Student: Which surface does this antibody Fv cover on its target, the ribosomal silencing factor RsfS from Erysipelotrichaceae?

The target sequence is: MSELLNLVRHTLEEKLAENIVTIDIRNVNAYTDYYVICTAKNPRHANSLVEFVEKEVTKNGFDVRLREGERESTWVLIDINEVVVHIFTEDARNTYRLEALWADQPQETL

The starting design is: VH: QVQLVQSGAEVKKPGASVKVSCKASGYTFTIGPINWMRQAPGQGLEWMGWILRFDGVATYADKFQGRVTFTLDTSISTAYMELSRLRSDDTAVYYCARDDDGDDAGPASLAIWGQGTLVTVSS VL: DVVMTQSPLSLPVTLGQPASISCRSSQSLLSSDGNNLLHWYLQKPGQSPQLLIYLASNRFSGVPDRFSGSGSGTDFTLKISRVEAEDVGVYYCMQVFQLPYTFGQGTKLEIK

Backbone model:
Amino acid sequence: MSELLNLVRHTLEEKLAENIVTIDIRNVNAYTDYYVICTAKNPRHANSLVEFVEKEVTKNGFDVRLREGERESTWVLIDINEVVVHIFTEDARNTYRLEALWADQPQETL
Amino acid sequence: QVQLVQSGAEVKKPGASVKVSCKASGYTFTIGPINWMRQAPGQGLEWMGWILRFDGVATYADKFQGRVTFTLDTSISTAYMELSRLRSDDTAVYYCARDDDGDDAGPASLAIWGQGTLVTVSS
Amino acid sequence: DVVMTQSPLSLPVTLGQPASISCRSSQSLLSSDGNNLLHWYLQKPGQSPQLLIYLASNRFSGVPDRFSGSGSGTDFTLKISRVEAEDVGVYYCMQVFQLPYTFGQGTKLEIK
């Protein structure tokens, strides 16, 4: 299990992200090994989760490639190269249904 | 503020392909998907699918699966829709649209639309 | 697919009078967050659609307060309290509850 993946999943769980799903996309993506998808209670919580993840991965020597999403957005992401974390409100998660796009790839619920 | 500017009108024969561009300006090309819709003359709107900016993965409505391809060129903030094996009933105005990230209008609100691209398919 | 049914399809209205447009979905659009995942658009003659109401009842930025949306579950209504000349066009509801996203047939509002 990737050290980065474990760090991300632990941080999200500790900070009360809900429904954390890991999708292994190594067979279909050239840049990224995993998507980690979770639900935040509201846009403010989503932004807070991104802040915590960035802080923890940077402290442990991982580089953040980019962050996307406005402070009040219902969908934000943080790209840590090997792992991309998608944080949604419940409605946004059900709207975009990223898990369904990758239903034929290995998935694990935390 | 974000604007979506589409390529100009096209006239095609049945069996040909058409590629419509949709360029974002005035704001960074964000994580939300670029949606594609079409509207046949005198008819309503039809959702064709979307493409996600962050990984270029497209979702297509079943009706268009196998004939339409969405792509991105993020270096120039441009999305493309290519429709192949054109038929006369593909004559329509094709629109790209996206959410306005800054207004918090909820998912898939489609606050920002391109001006439309008329594609005419005739013998 | 979720079927969206609008009525009426043609709506001639006298200036200054109210107008009401109905949109019915073949299944509930109420999400677990308590939102109705339905949007309303106006397409003025020769223009692209523009967002009016999001999540059934919220006016988008810049939309006059004479426009209001209501309803829940399967039945939704767009109301214009006093129709103005600039309100002419075709009104669409769209569901974003599940793929594929689907629009109503449109309601053409005209001044008589």
């Amino acid at each position: 299990m990737s050290e980065l993946l474990n760090l991300v999943r632990h941080t999200l769980e500790e900070k009360l992200a809900e429904n954390i799903v890991t999708i292994d996309i190594r067979n279909v993506n050239a840049y990224t090994d995993y998507y980690v998808i979770c639900t935040a209670k509201n846009p403010r919580h989503a932004n807070s989760l991104v802040e915590f993840v960035e802080k923890e991965v940077t402290k442990n020597g991982f580089d953040v490639r980019l962050r996307e999403g406005e402070r009040e957005s219902t969908w934000v992401l943080i790209d840590i190269n090997e792992v991309v974390v998608h944080i949604f409100t419940e409605d946004a998660r059900n709207t975009y249904r990223l898990e369904a796009l990758w239903a034929d790839q290995p998935q694990e619920t935390l | 503020q974000v604007q979506l500017v589409q390529s100009g009108a096209e006239v095609k024969k049945p069996g040909a392909s058409v590629k419509v561009s949709c360029k974002a300006s005035g704001y960074t090309f964000t994580i939300g998907p670029i949606n594609w819709m079409r509207q046949a003359p005198g008819q309503g709107l039809e959702w064709m699918g979307w493409i996600l900016r962050f990984d270029g993965v497209a979702t297509y409505a079943d009706k268009f699966q196998g004939r339409v391809t969405f792509t991105l060129d993020t270096s120039i903030s441009t999305a493309y829709m290519e429709l192949s094996r054109l038929r006369s009933d593909d004559t329509a105005v094709y629109y790209c649209a996206r959410d306005d990230d800054g207004d918090d209008a909820g998912p898939a609100s489609l606050a920002i639309w391109g001006q439309g691209t008329l594609v005419t398919v005739s013998s | 697919d979720v079927v969206m049914t609008q009525s009426p399809l043609s709506l001639p209205v006298t200036l200054g009078q109210p107008a009401s447009i109905s949109c019915r979905s073949s299944q509930s659009l109420l999400s677990s967050d308590g939102n109705n995942l339905l949007h309303w658009y106006l397409q003025k003659p020769g223009q692209s659609p523009q967002l009016l109401i999001y999540l059934a009842s919220n006016r988008f930025s810049g939309v006059p307060d004479r426009f209001s949306g209501s309803g829940s579950g399967t039945d939704f209504t767009l109301k214009i309290s006093r129709v103005e000349a600039e309100d002419v066009g075709v009104y669409y509801c769209m569901q974003v509850f599940q793929l594929p996203y689907t629009f109503g047939q449109g309601t053409k509002l005209e001044i008589k």

Tutor: The heavy chain covers a largely hydrophobic patch of strands with charged edges and reaches onto the adjoining helical region. The light chain meets the acidic start of a helix there. All structures and outcomes here are computed predictions, untested by experiment. Numbering runs sequentially along each chain, without an antibody numbering scheme.

Student: What does heavy-chain Phe54Thr do to binding?

Tutor: It weakens predicted binding, so the starting design stays. In CDR-H2, Phe54 rests against the target's Tyr35, Leu77 and His86. With threonine, the binder cannot be placed reliably. Such a small side chain probably leaves too much of this patch uncovered.

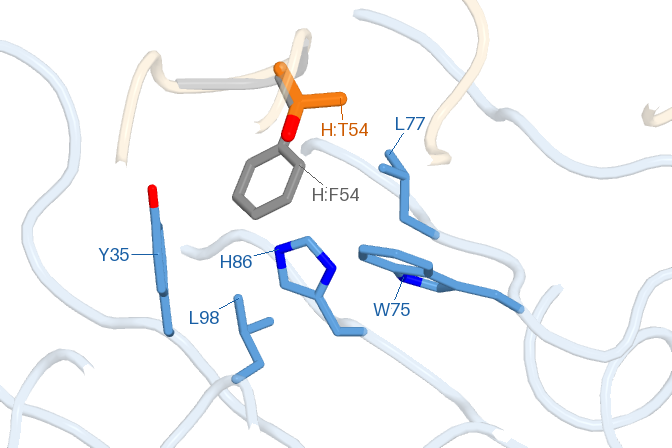
Heavy-chain Phe54Thr, with the old side chain gray, the new one orange, and target residues including Tyr35, Leu77 and His86 blue. These views use one predicted model apiece and draw its polar contacts as dashes; the discussion ignores those that don't recur across predictions.

Student: Any binding penalty from heavy-chain Trp50Tyr?

Tutor: Yes, a penalty is predicted, and tryptophan stays. This CDR-H2 residue lies against the target's Tyr96, while the variant has no dependable bound arrangement. Tyrosine's smaller ring may not replace the broad indole surface.

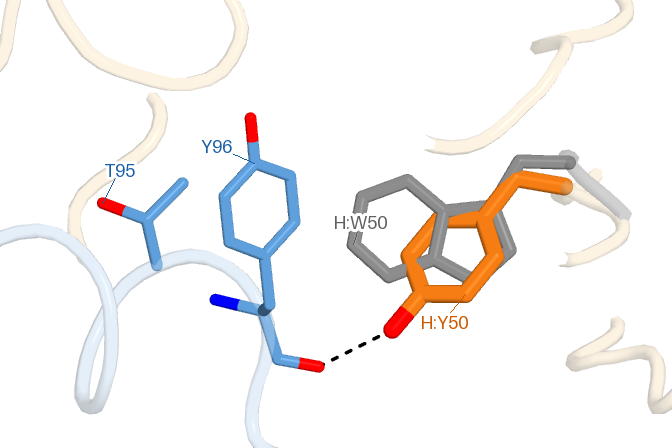
Heavy-chain Trp50Tyr beside target Thr95 and Tyr96.

Student: Does light-chain Ser32Asn cost us anything in binding to the target?

Tutor: No cost; predicted binding holds, but without a gain serine stays. In CDR-L1, it grazes the target's Glu90, Asp91 and Asn94, whereas asparagine brushes only Glu90. Light-chain Val96 picks up contact with target Thr95, to no evident benefit.

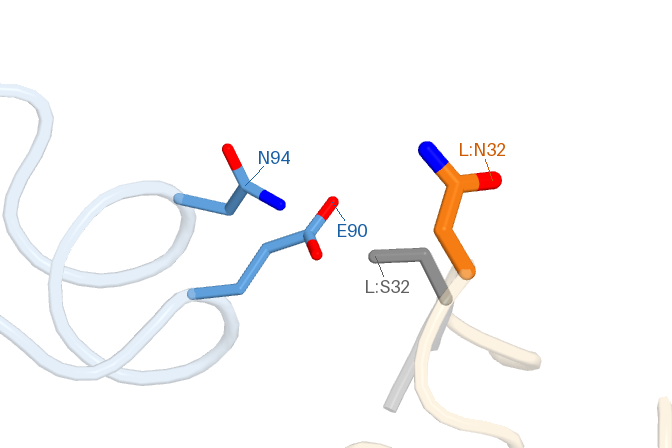
Light-chain Ser32Asn near target Glu90 and Asn94.

Student: What does heavy-chain Pro33Lys do to binding?

Tutor: It greatly weakens predicted binding and is dropped. Pro33 in CDR-H1 sits against the target's Tyr96, and no trustworthy complex emerges with lysine. A long, charged chain plausibly fits poorly at this aromatic surface, and losing proline may loosen the loop.

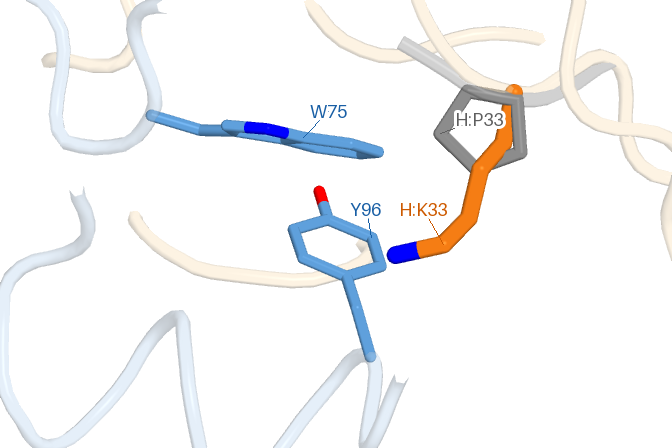
Heavy-chain Pro33Lys near target Trp75 and Tyr96, with the variant laid onto the earlier design's pose.

Student: Any binding penalty from heavy-chain Phe54His?

Tutor: None; it's a predicted bonus, making this the best design so far. Histidine keeps phenylalanine's contact with target Leu77, trades Tyr35 and His86 for Leu66 and Val84, and hydrogen-bonds to Asp79. A polar ring seems to suit this boundary between hydrophobic and acidic surface. Elsewhere, heavy-chain Pro33 and Trp50 reach target Trp75 and Leu101, respectively, and light-chain Ser32 hydrogen-bonds to target Glu90.

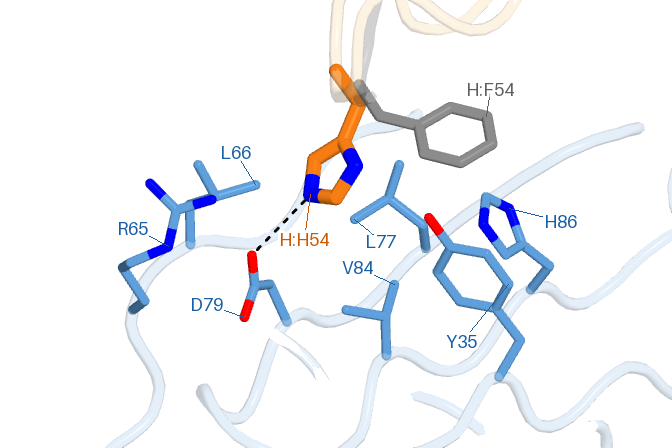
Heavy-chain Phe54His among target Tyr35, Leu66, Leu77, Asp79, Val84 and His86.

Student: Does light-chain Ser31Tyr cost us anything in binding?

Tutor: Yes, a large loss is predicted, so serine stays. This CDR-L1 residue hydrogen-bonds to the target's Asp91, and with tyrosine the binding geometry becomes uncertain. The bulky ring probably cannot put its hydroxyl where serine's sits.

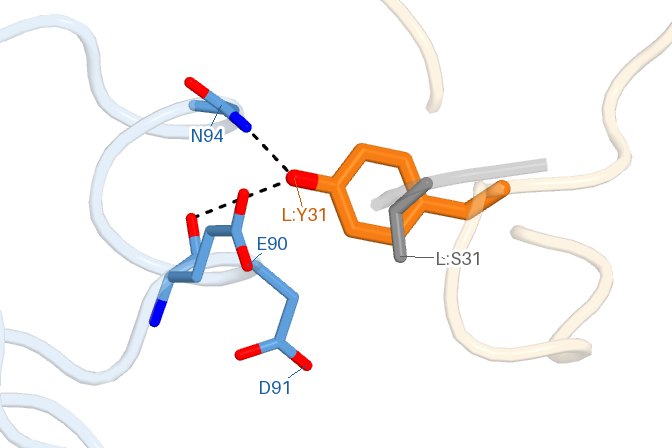
Light-chain Ser31Tyr beside target Glu90, Asp91 and Asn94.

Student: What does light-chain Asp33Glu do to binding?

Tutor: It strengthens predicted binding and is carried forward. In CDR-L1, aspartate touches the target's Glu90 and Asp91 and hydrogen-bonds to Asp91's backbone. Glutamate keeps these and adds a bond to Glu90's backbone. Its extra reach may explain the gain, although it remains near Asp91's negative charge and light-chain Asn35 loses some contact with that residue.

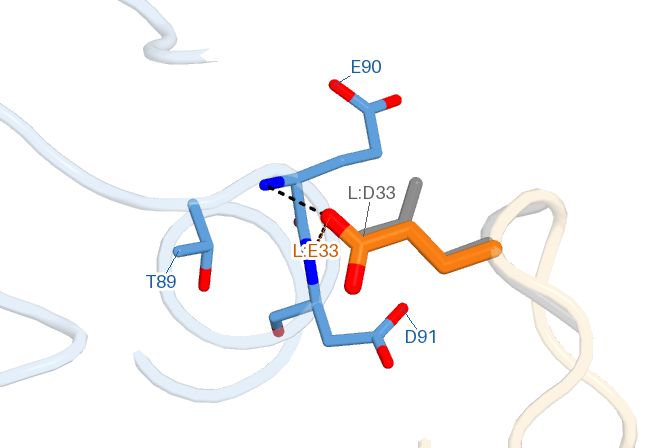
Light-chain Asp33Glu beside target Thr89, Glu90 and Asp91.

Student: Any binding penalty from heavy-chain Ile31Val?

Tutor: None; predicted binding improves, and valine joins the best design so far. This CDR-H1 position keeps the target's Trp75, Val76 and Leu77 and regains Glu68, which isoleucine also touches in the starting design. Heavy-chain Phe29 gains a backbone-to-backbone hydrogen bond with target Gly69, and heavy-chain Ala108 settles against target Tyr96. The smaller side chain may let the loop sit closer.

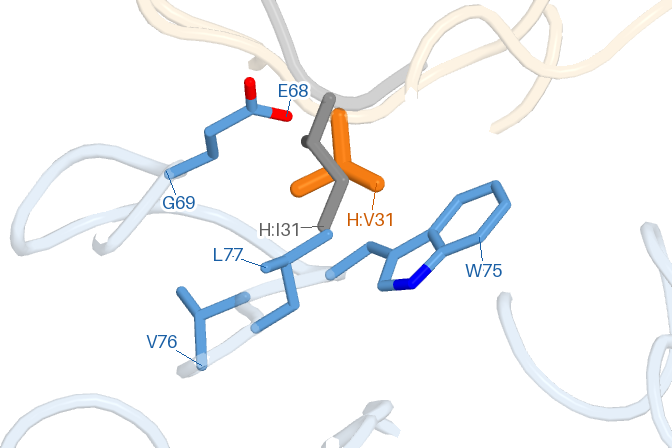
Heavy-chain Ile31Val among target Glu68, Gly69, Trp75, Val76 and Leu77.

Student: Do heavy-chain Val57Met and light-chain Leu37Asn together cost us anything?

Tutor: Yes, predicted binding falls, and neither is kept. Val57 in CDR-H2 touches the target's Leu101 and Trp102, but methionine retains only Trp102. Leu37 in CDR-L1 leans on target Asp91, while asparagine merely skims Thr95. Heavy-chain Pro107 and Ala108 also lose packing against target Asp91 and Tyr96, respectively. The fit looks looser, but either substitution could be responsible.

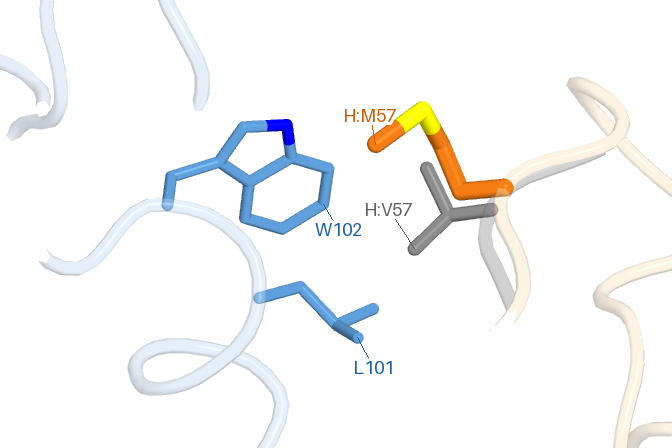
Heavy-chain Val57Met beside target Leu101 and Trp102.

Student: What do heavy-chain Val31Ile and light-chain Tyr101Met do to binding?

Tutor: They weaken it in the prediction and are dropped. Isoleucine touches the same residues as valine. Tyr101 in CDR-L3 rests on the target's Thr95 and hydrogen-bonds to its backbone, whereas methionine finds no lasting partner. Heavy-chain Trp50 shifts from target Leu101 to Thr95, and the Gly69 bond and Tyr96 contact that arrived with valine disappear. Both substitutions may contribute.

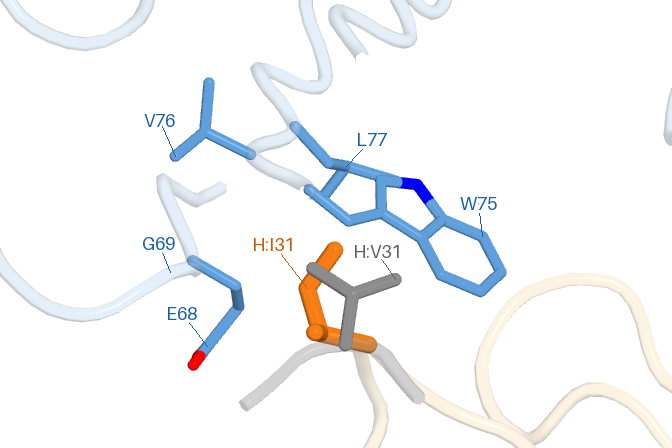
Heavy-chain Val31Ile among target Glu68, Gly69, Trp75, Val76 and Leu77.

Student: Any binding penalty from heavy-chain Arg53His?

Tutor: Yes, a predicted penalty, so arginine stays. Its salt bridge from CDR-H2 to the target's Glu68 dwindles to a faint touch, presumably because histidine is shorter and mostly neutral. Heavy-chain His54 gains contacts with target Arg65, Leu66 and Asp79, but other heavy-chain contacts with Gly69, Val76 and Tyr96 are lost.

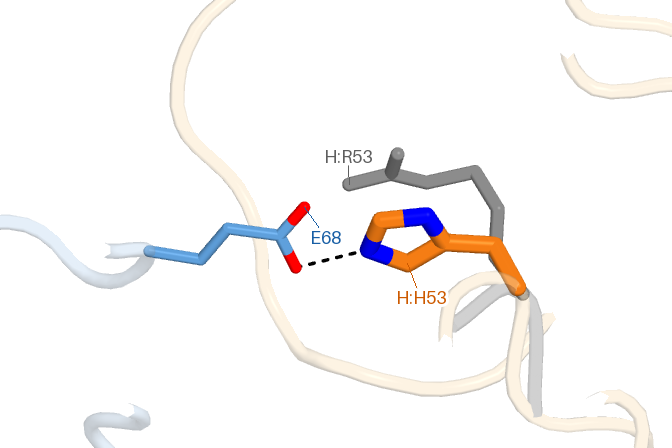
Heavy-chain Arg53His beside target Glu68.

Student: Does light-chain Leu37Phe cost us anything in binding?

Tutor: Yes, predicted binding drops sharply, and leucine stays. Both side chains touch the target's Asp91, so local contacts don't explain it. Farther off, heavy-chain Phe29 loses its bond to target Gly69, and heavy-chain Asp103 loses target Ser73 and Thr74. The larger ring might shift how the whole antibody sits.

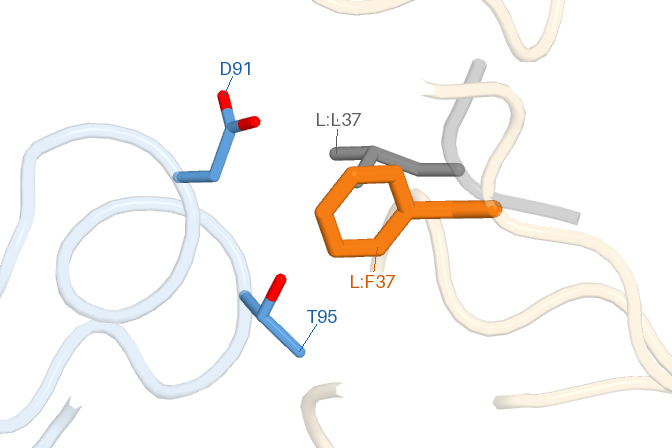
Light-chain Leu37Phe beside target Asp91 and Thr95.

Student: What do heavy-chain Phe29Tyr and light-chain Leu99Gln do to binding?

Tutor: They strengthen predicted binding, and both enter the best design so far. In CDR-H1, Tyr29 keeps the backbone bond to the target's Gly69 but gives up phenylalanine's contact with Glu70. In CDR-L3, leucine's contact with target Arg97 gives way to glutamine's hydrogen bonds with the Thr95 and Tyr96 backbone. Heavy-chain Asp103 and Ala108 lose packing against target Ser73 and Tyr96, respectively. The new bonds could explain the gain, but neither substitution is seen alone.

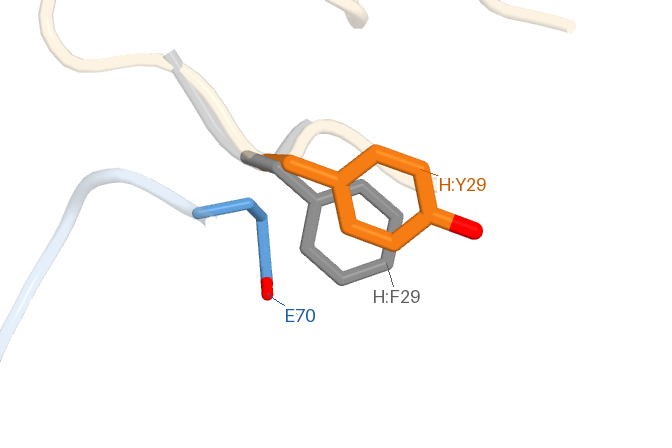
Heavy-chain Phe29Tyr beside target Glu70.

Student: Any binding penalty from heavy-chain Leu52Asp?

Tutor: Yes, a severe one is predicted, so leucine stays. It lies in CDR-H2 against the target's Trp75, and the aspartate variant has no convincing placement. Burying a carboxylate against that ring would likely strip away its water without offering a charged partner.

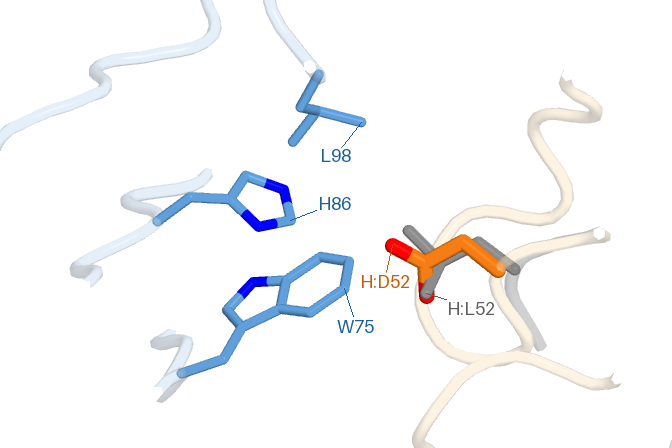
Heavy-chain Leu52Asp near target Trp75, His86 and Leu98, with the variant laid onto the earlier design's pose.

Student: Do heavy-chain His54Lys and light-chain Ser32Tyr cost us anything?

Tutor: Yes, they lose predicted binding and are set aside. Lysine keeps the target's Leu77 and forms a salt bridge with Asp79, but loses Val84 and approaches the positive Arg65. Tyrosine touches target Glu90 without serine's hydrogen bond. Either change could hurt, and a new salt bridge evidently guarantees nothing.

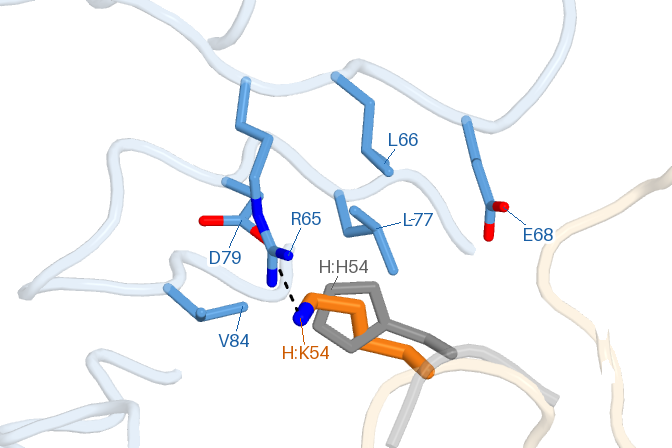
Heavy-chain His54Lys among target Arg65, Leu77, Asp79 and Val84.

Student: What do heavy-chain His54Tyr and light-chain Tyr101Phe do to binding?

Tutor: Nothing notable; predicted binding holds steady, and neither is adopted. Like histidine, Tyr54 touches the target's Leu77 and Val84 and hydrogen-bonds to Asp79, adding packing against Leu66 and Asp79. Phe101 still touches target Thr95 but cannot bond to its backbone, and light-chain Val96 loses its packing there. Both substitutions may be neutral, or their effects may cancel.

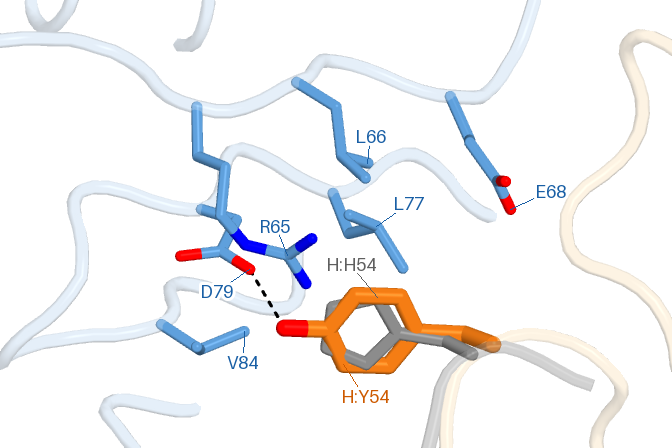
Heavy-chain His54Tyr among target Leu66, Leu77, Asp79 and Val84.

Student: Any binding penalty from heavy-chain Asp103Glu?

Tutor: None is predicted, and no bonus either, so aspartate stays. In this design, neither side chain at this CDR-H3 position holds a consistent contact with the target, which probably makes the extra length unimportant.

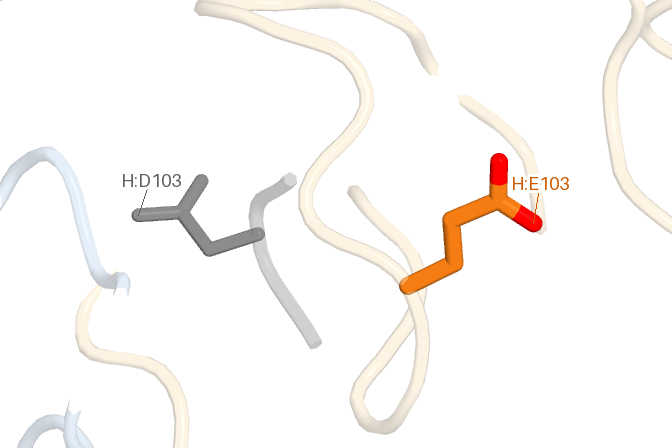
Heavy-chain Asp103Glu, with the old binder laid onto the new pose and no target residue close enough to draw.

Student: Which design comes out best overall?

Tutor: The one carrying heavy-chain Phe29Tyr, Ile31Val and Phe54His with light-chain Asp33Glu and Leu99Gln. It is predicted to bind far better than the start, and its interface is modelled with confidence.

Its sequence is: VH: QVQLVQSGAEVKKPGASVKVSCKASGYTYTVGPINWMRQAPGQGLEWMGWILRHDGVATYADKFQGRVTFTLDTSISTAYMELSRLRSDDTAVYYCARDDDGDDAGPASLAIWGQGTLVTVSS VL: DVVMTQSPLSLPVTLGQPASISCRSSQSLLSSEGNNLLHWYLQKPGQSPQLLIYLASNRFSGVPDRFSGSGSGTDFTLKISRVEAEDVGVYYCMQVFQQPYTFGQGTKLEIK

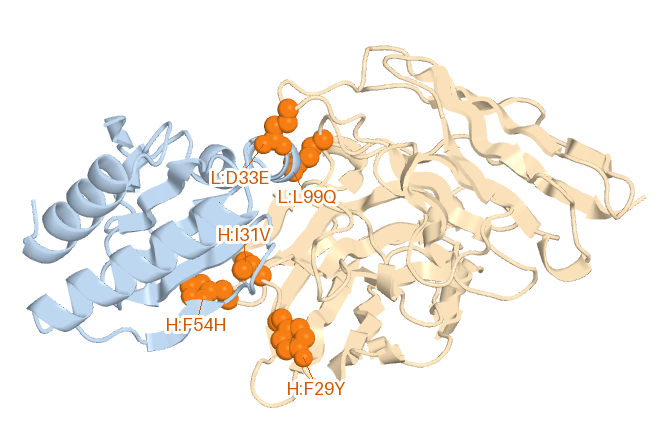
The whole final complex, with the target pale blue, the binder pale orange, and side chains that differ from the start as orange spheres.

Student: So what does this target want from a binder?

Tutor: Over the strands, the predictions favor compact hydrophobic residues, heavy-chain Val31 and Leu52, against target Trp75, and a long positive side chain, heavy-chain Arg53, reaching Glu68. At heavy-chain position 54, they favor a ring that covers target Leu77 and Val84 while hydrogen-bonding to Asp79. Heavy-chain Pro33 and Trp50 supply nonpolar surface around target Tyr96.

Along the helix, they favor hydrogen bonding: small light-chain Ser31 to target Asp91, light-chain Glu33 to the backbone at the helix's start, and probably light-chain Gln99 and Tyr101 to the backbone around target Thr95, though that evidence comes from paired substitutions.

The predictions argue most strongly against charge at heavy-chain positions 33 and 52 and bulky rings at light-chain positions 31 and 37. They also discourage shrinking heavy-chain Trp50 or Arg53, or giving up the ring at heavy-chain position 54.